The target is a WYL domain-containing protein from Bacteroidales, possibly a single domain of it: MPLRRIVIKCTGEQPQYLRALPLHYSQEETEQHDGWSLFGYYLAPTNEFYRKILAPREFMEIVSPEEVRQEYAAILEKMLGQHR

The starting binder is a 123-residue nanobody: QVQLVESGGGLVQAGGSLRLSCAASGSIFSLYTLGWYRQAPGKERELVAAILPRGIAVYADSVKGRFTISRDNAKNTVYLQMNSLKPEDTAVYYCNFIGGRLGSGGKLEADYWGKGTPVTVSS

The predicted pose of the binder on its target:
Amino acid sequence: MPLRRIVIKCTGEQPQYLRALPLHYSQEETEQHDGWSLFGYYLAPTNEFYRKILAPREFMEIVSPEEVRQEYAAILEKMLGQHR
Amino acid sequence: QVQLVESGGGLVQAGGSLRLSCAASGSIFSLYTLGWYRQAPGKERELVAAILPRGIAVYADSVKGRFTISRDNAKNTVYLQMNSLKPEDTAVYYCNFIGGRLGSGGKLEADYWGKGTPVTVSS
């Protein structure tokens, strides 16, 4: 998959953790709100990247691009199916 | 509303170099990430390089080591130095604002695109 700008919505304590230890050297917090923030990244998404997004469970959401969001959603759907 | 004008494209032989420029107007340039994109006929537009407000540059693998993105905040201008050009680099090149630091309003890339600057690399 090519180089993309990836936007992640973070809730709970995740914005605090990301500010202390960025996931990638291109990390930029682009919006800060009460209870949630948006972070931008410039990278080609790999399984390593998806693993990092998965670890905080529901407290991180891929917002865009739609292609990356849907690829991650497919991973989550398969995992959900394995636990039914 | 932001406005961007690309320039510096042209016809060049493989192995040659070009330097693209992107002039911005009416904006707070220094707070935004800027990117260079390209679109070849029949292909989707792709991001080839981006430069963050702090000056960190990122590159697509296809251009890493050959292209260099830079910015001049005093002139509200971003550049793309393209070296060792290949026929595969043939495309219309576009610049755009992508995202900003906290305090910029968090604006994302709008649906607006300029005319771009065409680059043709002959074999």

The site is mostly strand. On the target it takes in L3, R4, R5, V7 and K9, the stretch from Y25 to E31, and W36, L38, Y42, V63 and S64. Numbering runs sequentially along each chain, without an antibody scheme. At the outset, binder T33, L52, V58 and I98 gather around target Y42, binder I56 lies against target Y25, and framework residue L47 meets target L3. In CDR3, L102 makes a main-chain hydrogen bond with target E29.

All structures and effects on binding here are computed from a model's assessment of the interface, and none is measured. Each round mutates the incumbent, the best design so far.

Round 1 combines L to R at position 52, R to G at position 54 and L to S at position 108. In CDR2, L52 rests against target S26, E28 and Y42, while binder R54 and L108 have no consistent partner. The modelled interface deteriorates, and the variant cannot be placed reliably. Losing the leucine's packing is a plausible cause, but the three mutations cannot be separated.

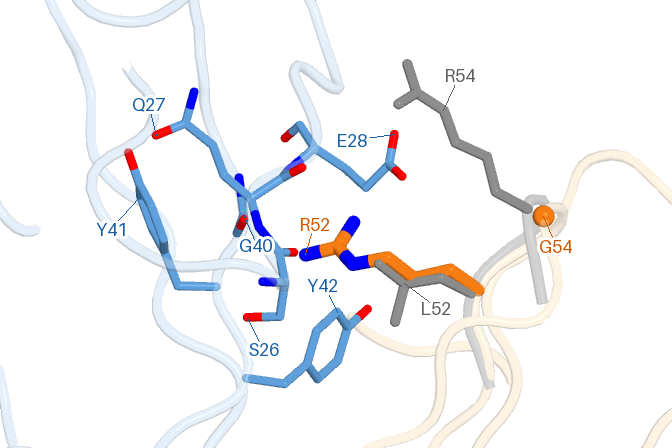
L to R at position 52 and R to G at position 54 are overlaid on the incumbent's pose near target S26, E28 and Y42, with old side chains gray, new ones orange and target residues blue. The close-ups each come from a single predicted structure, whose polar contacts are dashed; the discussion ignores those that don't recur across predictions.

Round 2 tries V to A at position 58, a CDR2 residue touching target Y25 and Y42. The modelled interface deteriorates. No dependable pose emerges, but alanine is probably too short to cover the two aromatic rings as valine does.

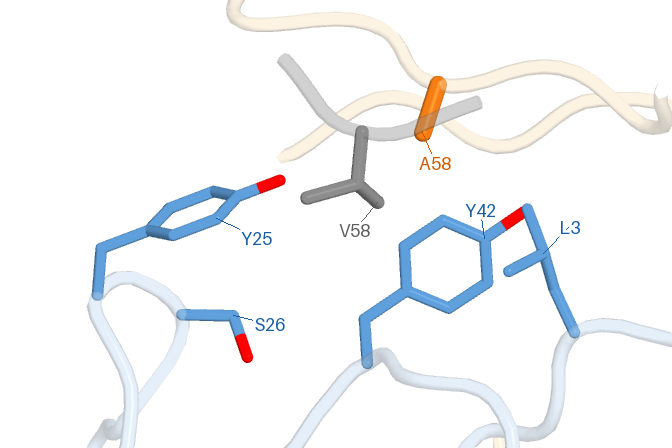
V to A at position 58 is shown with target L3, Y25, S26 and Y42.

Round 3 returns to the leucine lying on target S26, E28 and Y42, with L to F at position 52. Again the modelled interface deteriorates, leaving the binding mode uncertain. Neither arginine nor phenylalanine substitutes, which suggests that leucine's size and shape matter as well as its hydrophobicity.

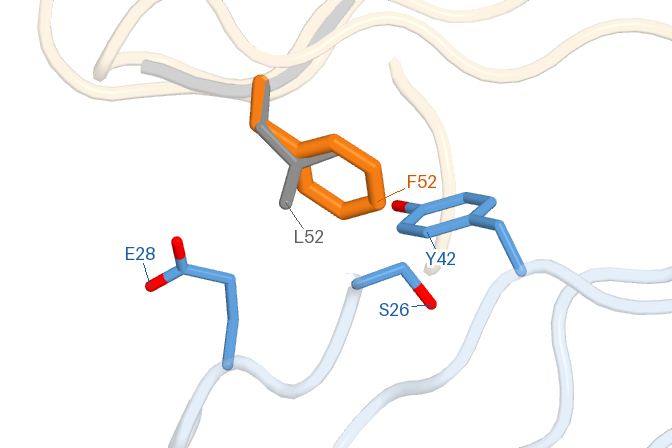
L to F at position 52 is overlaid on the incumbent's pose beside target S26, E28 and Y42.

In round 4 the mutation is G to L at position 100, where the CDR3 glycine only grazes target T30. The result is a deterioration of the modelled interface, with no trustworthy placement. A bulky hydrocarbon may be a poor match for this rather polar patch.

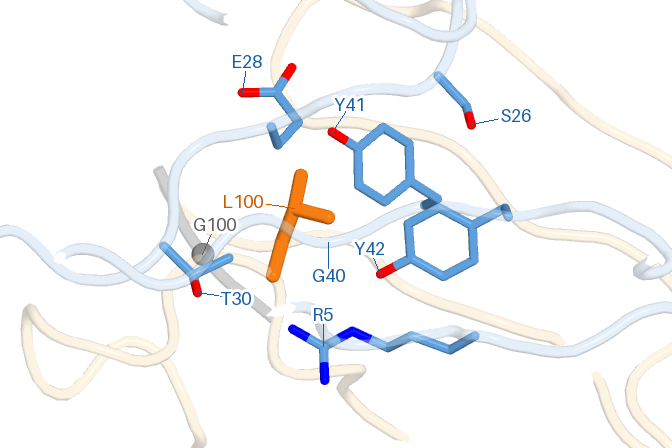
G to L at position 100 is overlaid on the incumbent's pose among target residues including R5, E28, T30 and Y42.

Round 5 makes A to I at position 57, a CDR2 residue in marginal contact with target Y25. The modelled interface deteriorates here too. The variant has no clear pose, and so slight an original contact does not explain the loss.

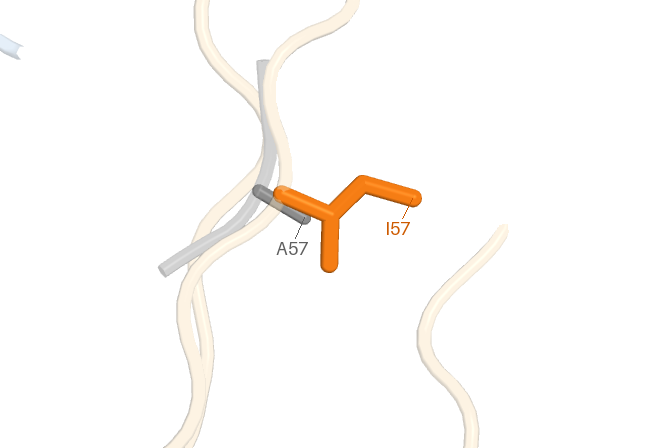
A to I at position 57 is shown, with no target residue near enough to draw.

Round 6 tests L to Y at position 102. This leucine pairs its backbone with that of target E29 and leans on target Q32. With tyrosine, the modelled interface deteriorates and the docking becomes uncertain. Tyrosine could make the same backbone bond, so the larger, stiffer side chain is the likelier problem.

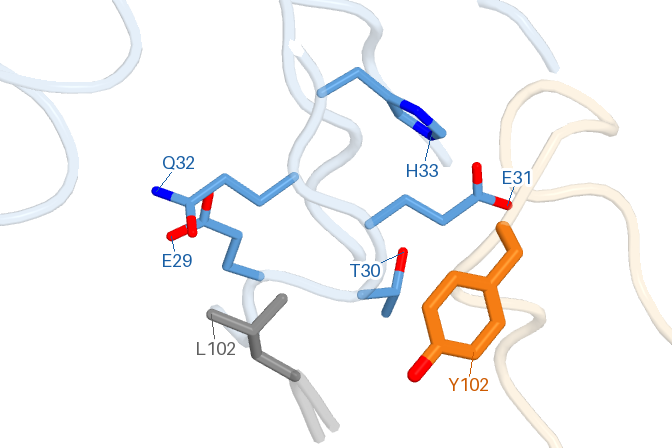
L to Y at position 102 is overlaid on the incumbent's pose along target E29 to H33.

Round 7, still working from the starting design, makes I to A at position 98, where the CDR3 isoleucine contacts target R5 and Y42. The modelled interface improves, and this variant becomes the incumbent. Alanine keeps only the contact with target R5, and binder L52 leaves target E28. In exchange, binder T33 hydrogen-bonds to target E28, binder L47 reaches target Y42, and the backbone of binder G99 bonds to target R5. The isoleucine may have been propping the surfaces apart, so that trimming it lets the neighbours engage.

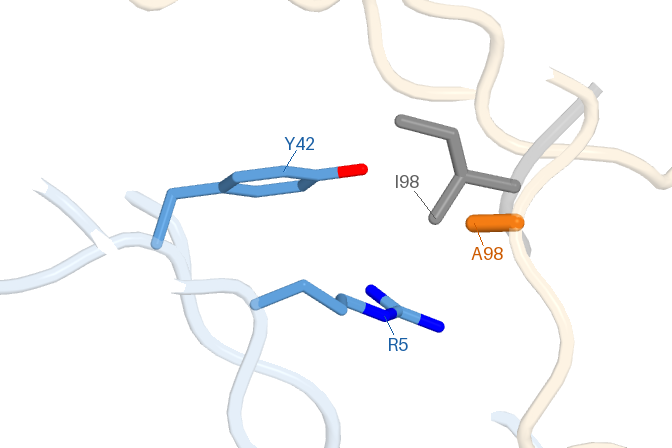
I to A at position 98 is shown with target R5 and Y42.

Round 8 introduces P to V at position 53, a CDR2 proline that sits against target E28. The modelled interface is essentially unchanged, so the incumbent stays. Valine keeps the packing and adds a backbone hydrogen bond to target E28, presumably through the amide hydrogen that proline lacks. Binder L52 and R54 also engage that glutamate, and R54 bonds to the backbone of target Y25. However, binder L102 loses its packing against target E31 and H33, which may cancel these gains.

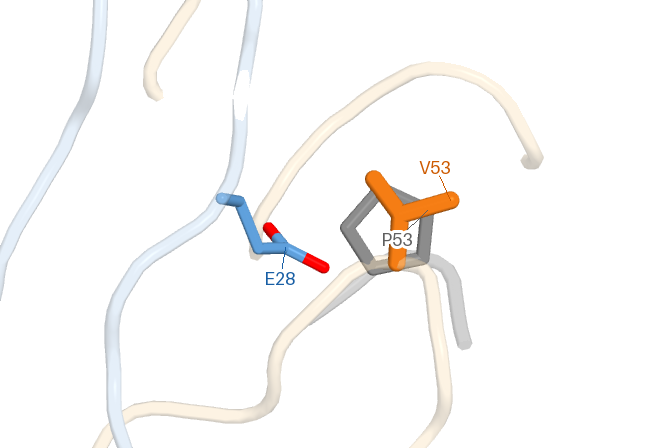
P to V at position 53 is shown next to target E28.

Round 9 brings G to N at position 100, whose backbone by now hydrogen-bonds to target T30. This improves the modelled interface, and the asparagine is carried forward. It retains the bond and also packs against that threonine. Further along CDR3, R101 meets target E31, and L102 trades packing on target E31 and H33 for K9 and V63. A compact polar side chain seems to fit where leucine did not, perhaps settling the loop as it does so.

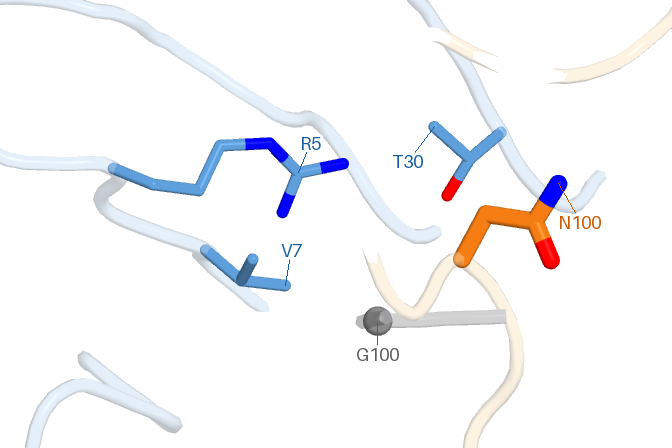
G to N at position 100 is shown with target R5, V7 and T30.

Round 10 makes L to R at position 102. The leucine now nestles among target K9, W36, L38 and V63, with its backbone bonded to target E31. The modelled interface deteriorates sharply. Arginine keeps the backbone bond and touches target E31 and L38, but gives up K9, W36 and V63. Binder R101 also comes off target E31, and a new salt bridge from binder D111 to target R5 does not compensate. This largely hydrophobic patch, edged by a lysine, probably suits a compact aliphatic group much better than another positive charge.

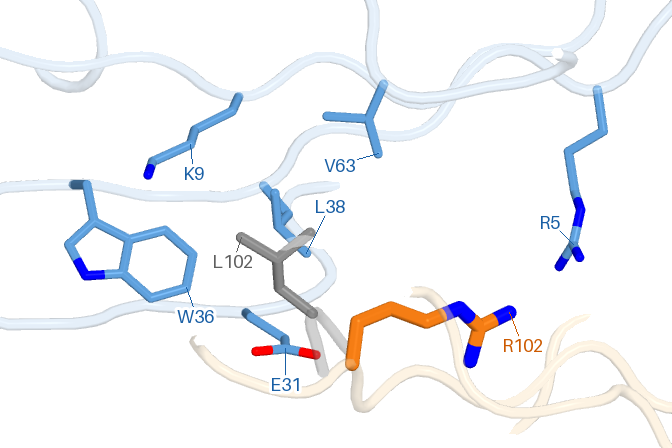
L to R at position 102 is shown with target R5, K9, E31, W36, L38 and V63.

In round 11, N to I at position 100 replaces the asparagine that holds target T30 through packing and a backbone bond. A large deterioration of the modelled interface follows. Isoleucine makes no persistent contact with the target at all. Taken with the earlier leucine, this argues against branched hydrophobic residues here.

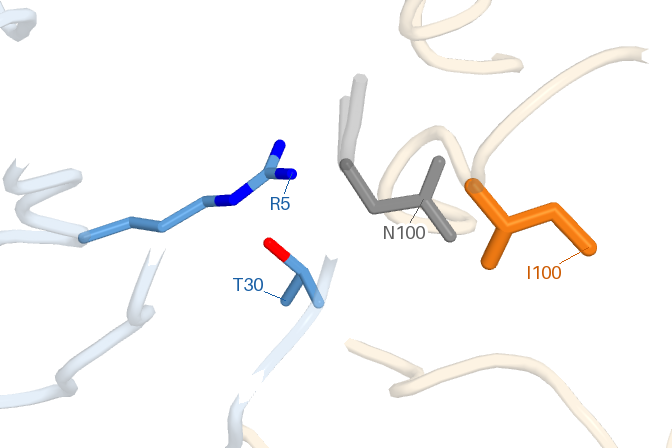
N to I at position 100 is shown with target R5 and T30.

Round 12 tries R to A at position 101, where the arginine lies against target E31. The modelled interface deteriorates. Alanine still touches that glutamate, so the contacts alone do not account for it, though removing a positive charge beside an acidic residue is a reasonable suspect.

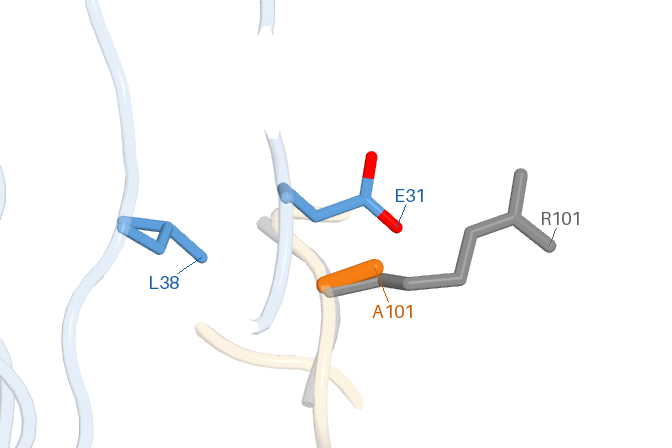
R to A at position 101 is shown with target E31 and L38.

Round 13 makes A to G at position 50, a CDR2 alanine whose methyl group meets target Y42. The modelled interface improves, giving a new incumbent. Glycine hardly reaches the tyrosine, but the backbone of binder L34 now hydrogen-bonds to it. Binder T33 gains contact with target R5 and binder L47 with target R4, while binder G99 loses its bond to target R5. As at position 98, removing bulk appears to allow a closer fit, here letting the tyrosine reach the nanobody's main chain.

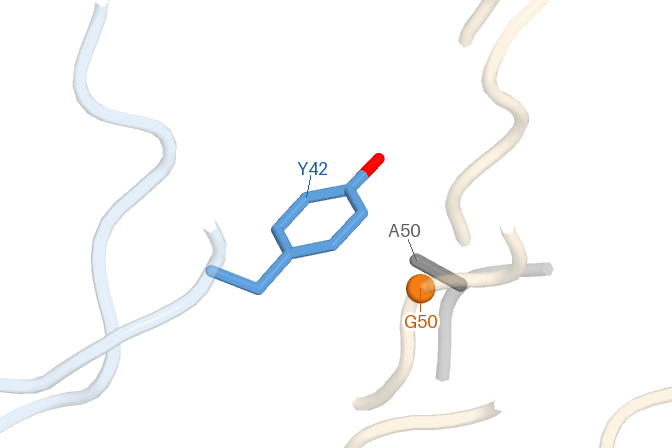
A to G at position 50 is shown beside target Y42.

Round 14 tests A to F at position 98, where the alanine touches target R5. The modelled interface deteriorates badly. Phenylalanine still contacts that arginine, and binder L108 even picks up target V63, so no lost contact explains the result. Since alanine outperforms both isoleucine and phenylalanine, crowding is the simplest interpretation.

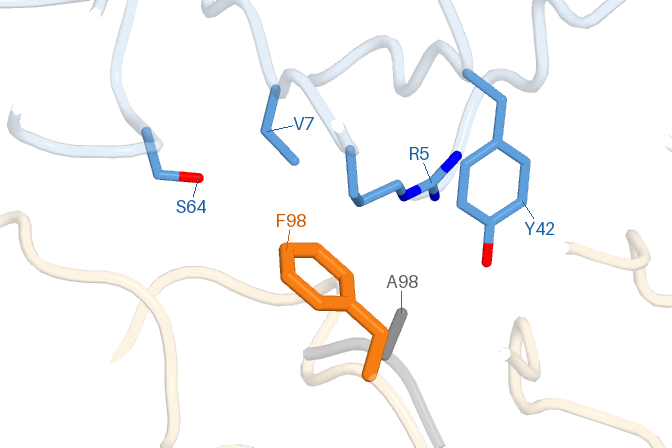
A to F at position 98 is shown with target R5, V7, Y42 and S64.

Round 15 is the reversion N to G at position 100. In this incumbent the asparagine hydrogen-bonds to target R5, in addition to its packing and backbone bond with target T30. Without it, the modelled interface deteriorates steeply. Only the backbone bond survives, which suggests that the asparagine's value lies in a side chain able both to pack and to hydrogen-bond.

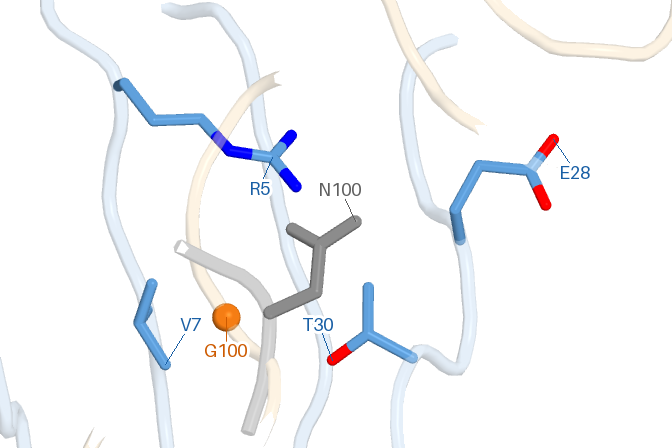
N to G at position 100 is shown with target R5, V7, E28 and T30.

Round 16 makes R to L at position 101, where the arginine now forms a salt bridge with target E31 as well as lying against it. The deterioration of the modelled interface is severe, and no reliable pose remains. Alanine and leucine both fall short, consistent with a preference for positive charge, or at least a long polar side chain, near this glutamate.

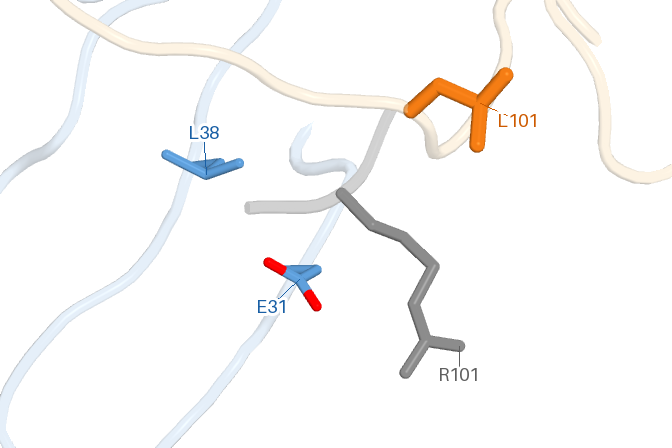
R to L at position 101 is overlaid on the incumbent's pose near target E31 and L38.

Round 17 combines L to S at position 31, P to V at position 53 and G to S at position 105. In CDR1, L31 just brushes target E28; binder P53 rests on the same glutamate, and G105 in CDR3 has no regular partner. The modelled interface improves, and all three mutations are kept. Neither serine makes a lasting target contact. Valine again adds a backbone bond to target E28, and binder L52 regains its packing there, while binder R101 loses its salt bridge but stays against target E31. Valine alone was neutral in an earlier background, so the gain cannot be assigned to any one mutation.

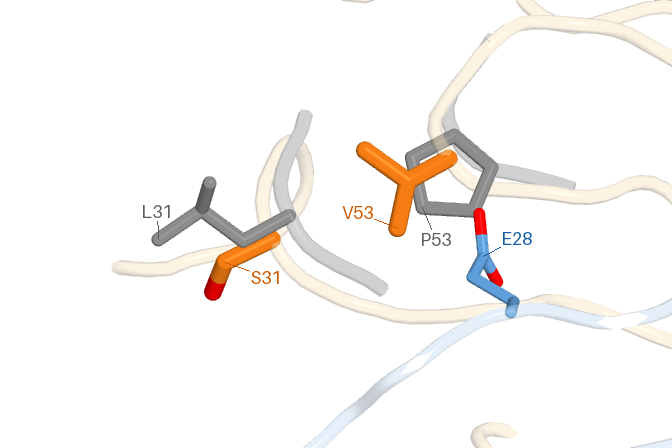
P to V at position 53 and L to S at position 31 are shown with target E28.

That variant is the best design overall: QVQLVESGGGLVQAGGSLRLSCAASGSIFSSYTLGWYRQAPGKERELVAGILVRGIAVYADSVKGRFTISRDNAKNTVYLQMNSLKPEDTAVYYCNFAGNRLGSSGKLEADYWGKGTPVTVSS

It differs from the start by carrying S31, G50, V53, A98, N100 and S105. Its modelled interface is greatly improved over the starting one and is predicted with confidence.

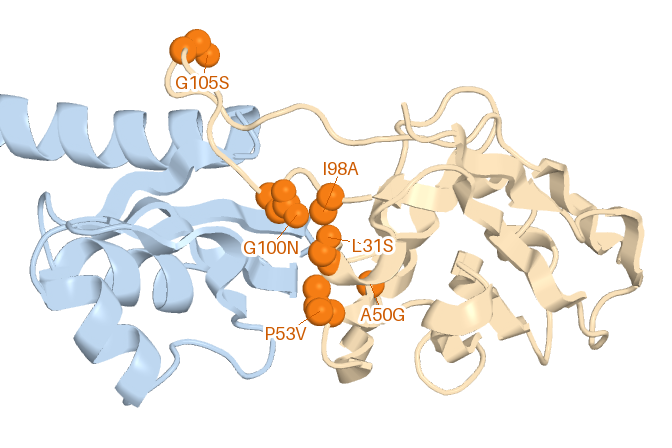
The whole final complex is shown with the target pale blue, the binder pale orange and side chains that differ from the start as orange spheres.

For this target, the predictions favor a close fit around its Y42 and R5. Binder T33, L47, L52 and V58 surround the tyrosine, and the backbone of binder L34 bonds to it. Medium aliphatic side chains suit binder positions 52 and 58, whereas position 50 does better as glycine and position 98 as alanine, apparently because they leave room for the others. Target E28 is met by polar partners on the binder: T33, the backbone of V53 and a salt bridge from R54.

In CDR3, the predictions favor asparagine at 100 against target T30, arginine at 101 beside target E31, and leucine at 102 on target K9, W36 and L38, with backbone hydrogen bonds from 100 and 102 securing the loop. On the binder they disfavor added bulk at 52, 57 or 98, a shorter side chain at 58, glycine or branched hydrophobic residues at 100, nonpolar replacements at 101, and tyrosine or arginine at 102.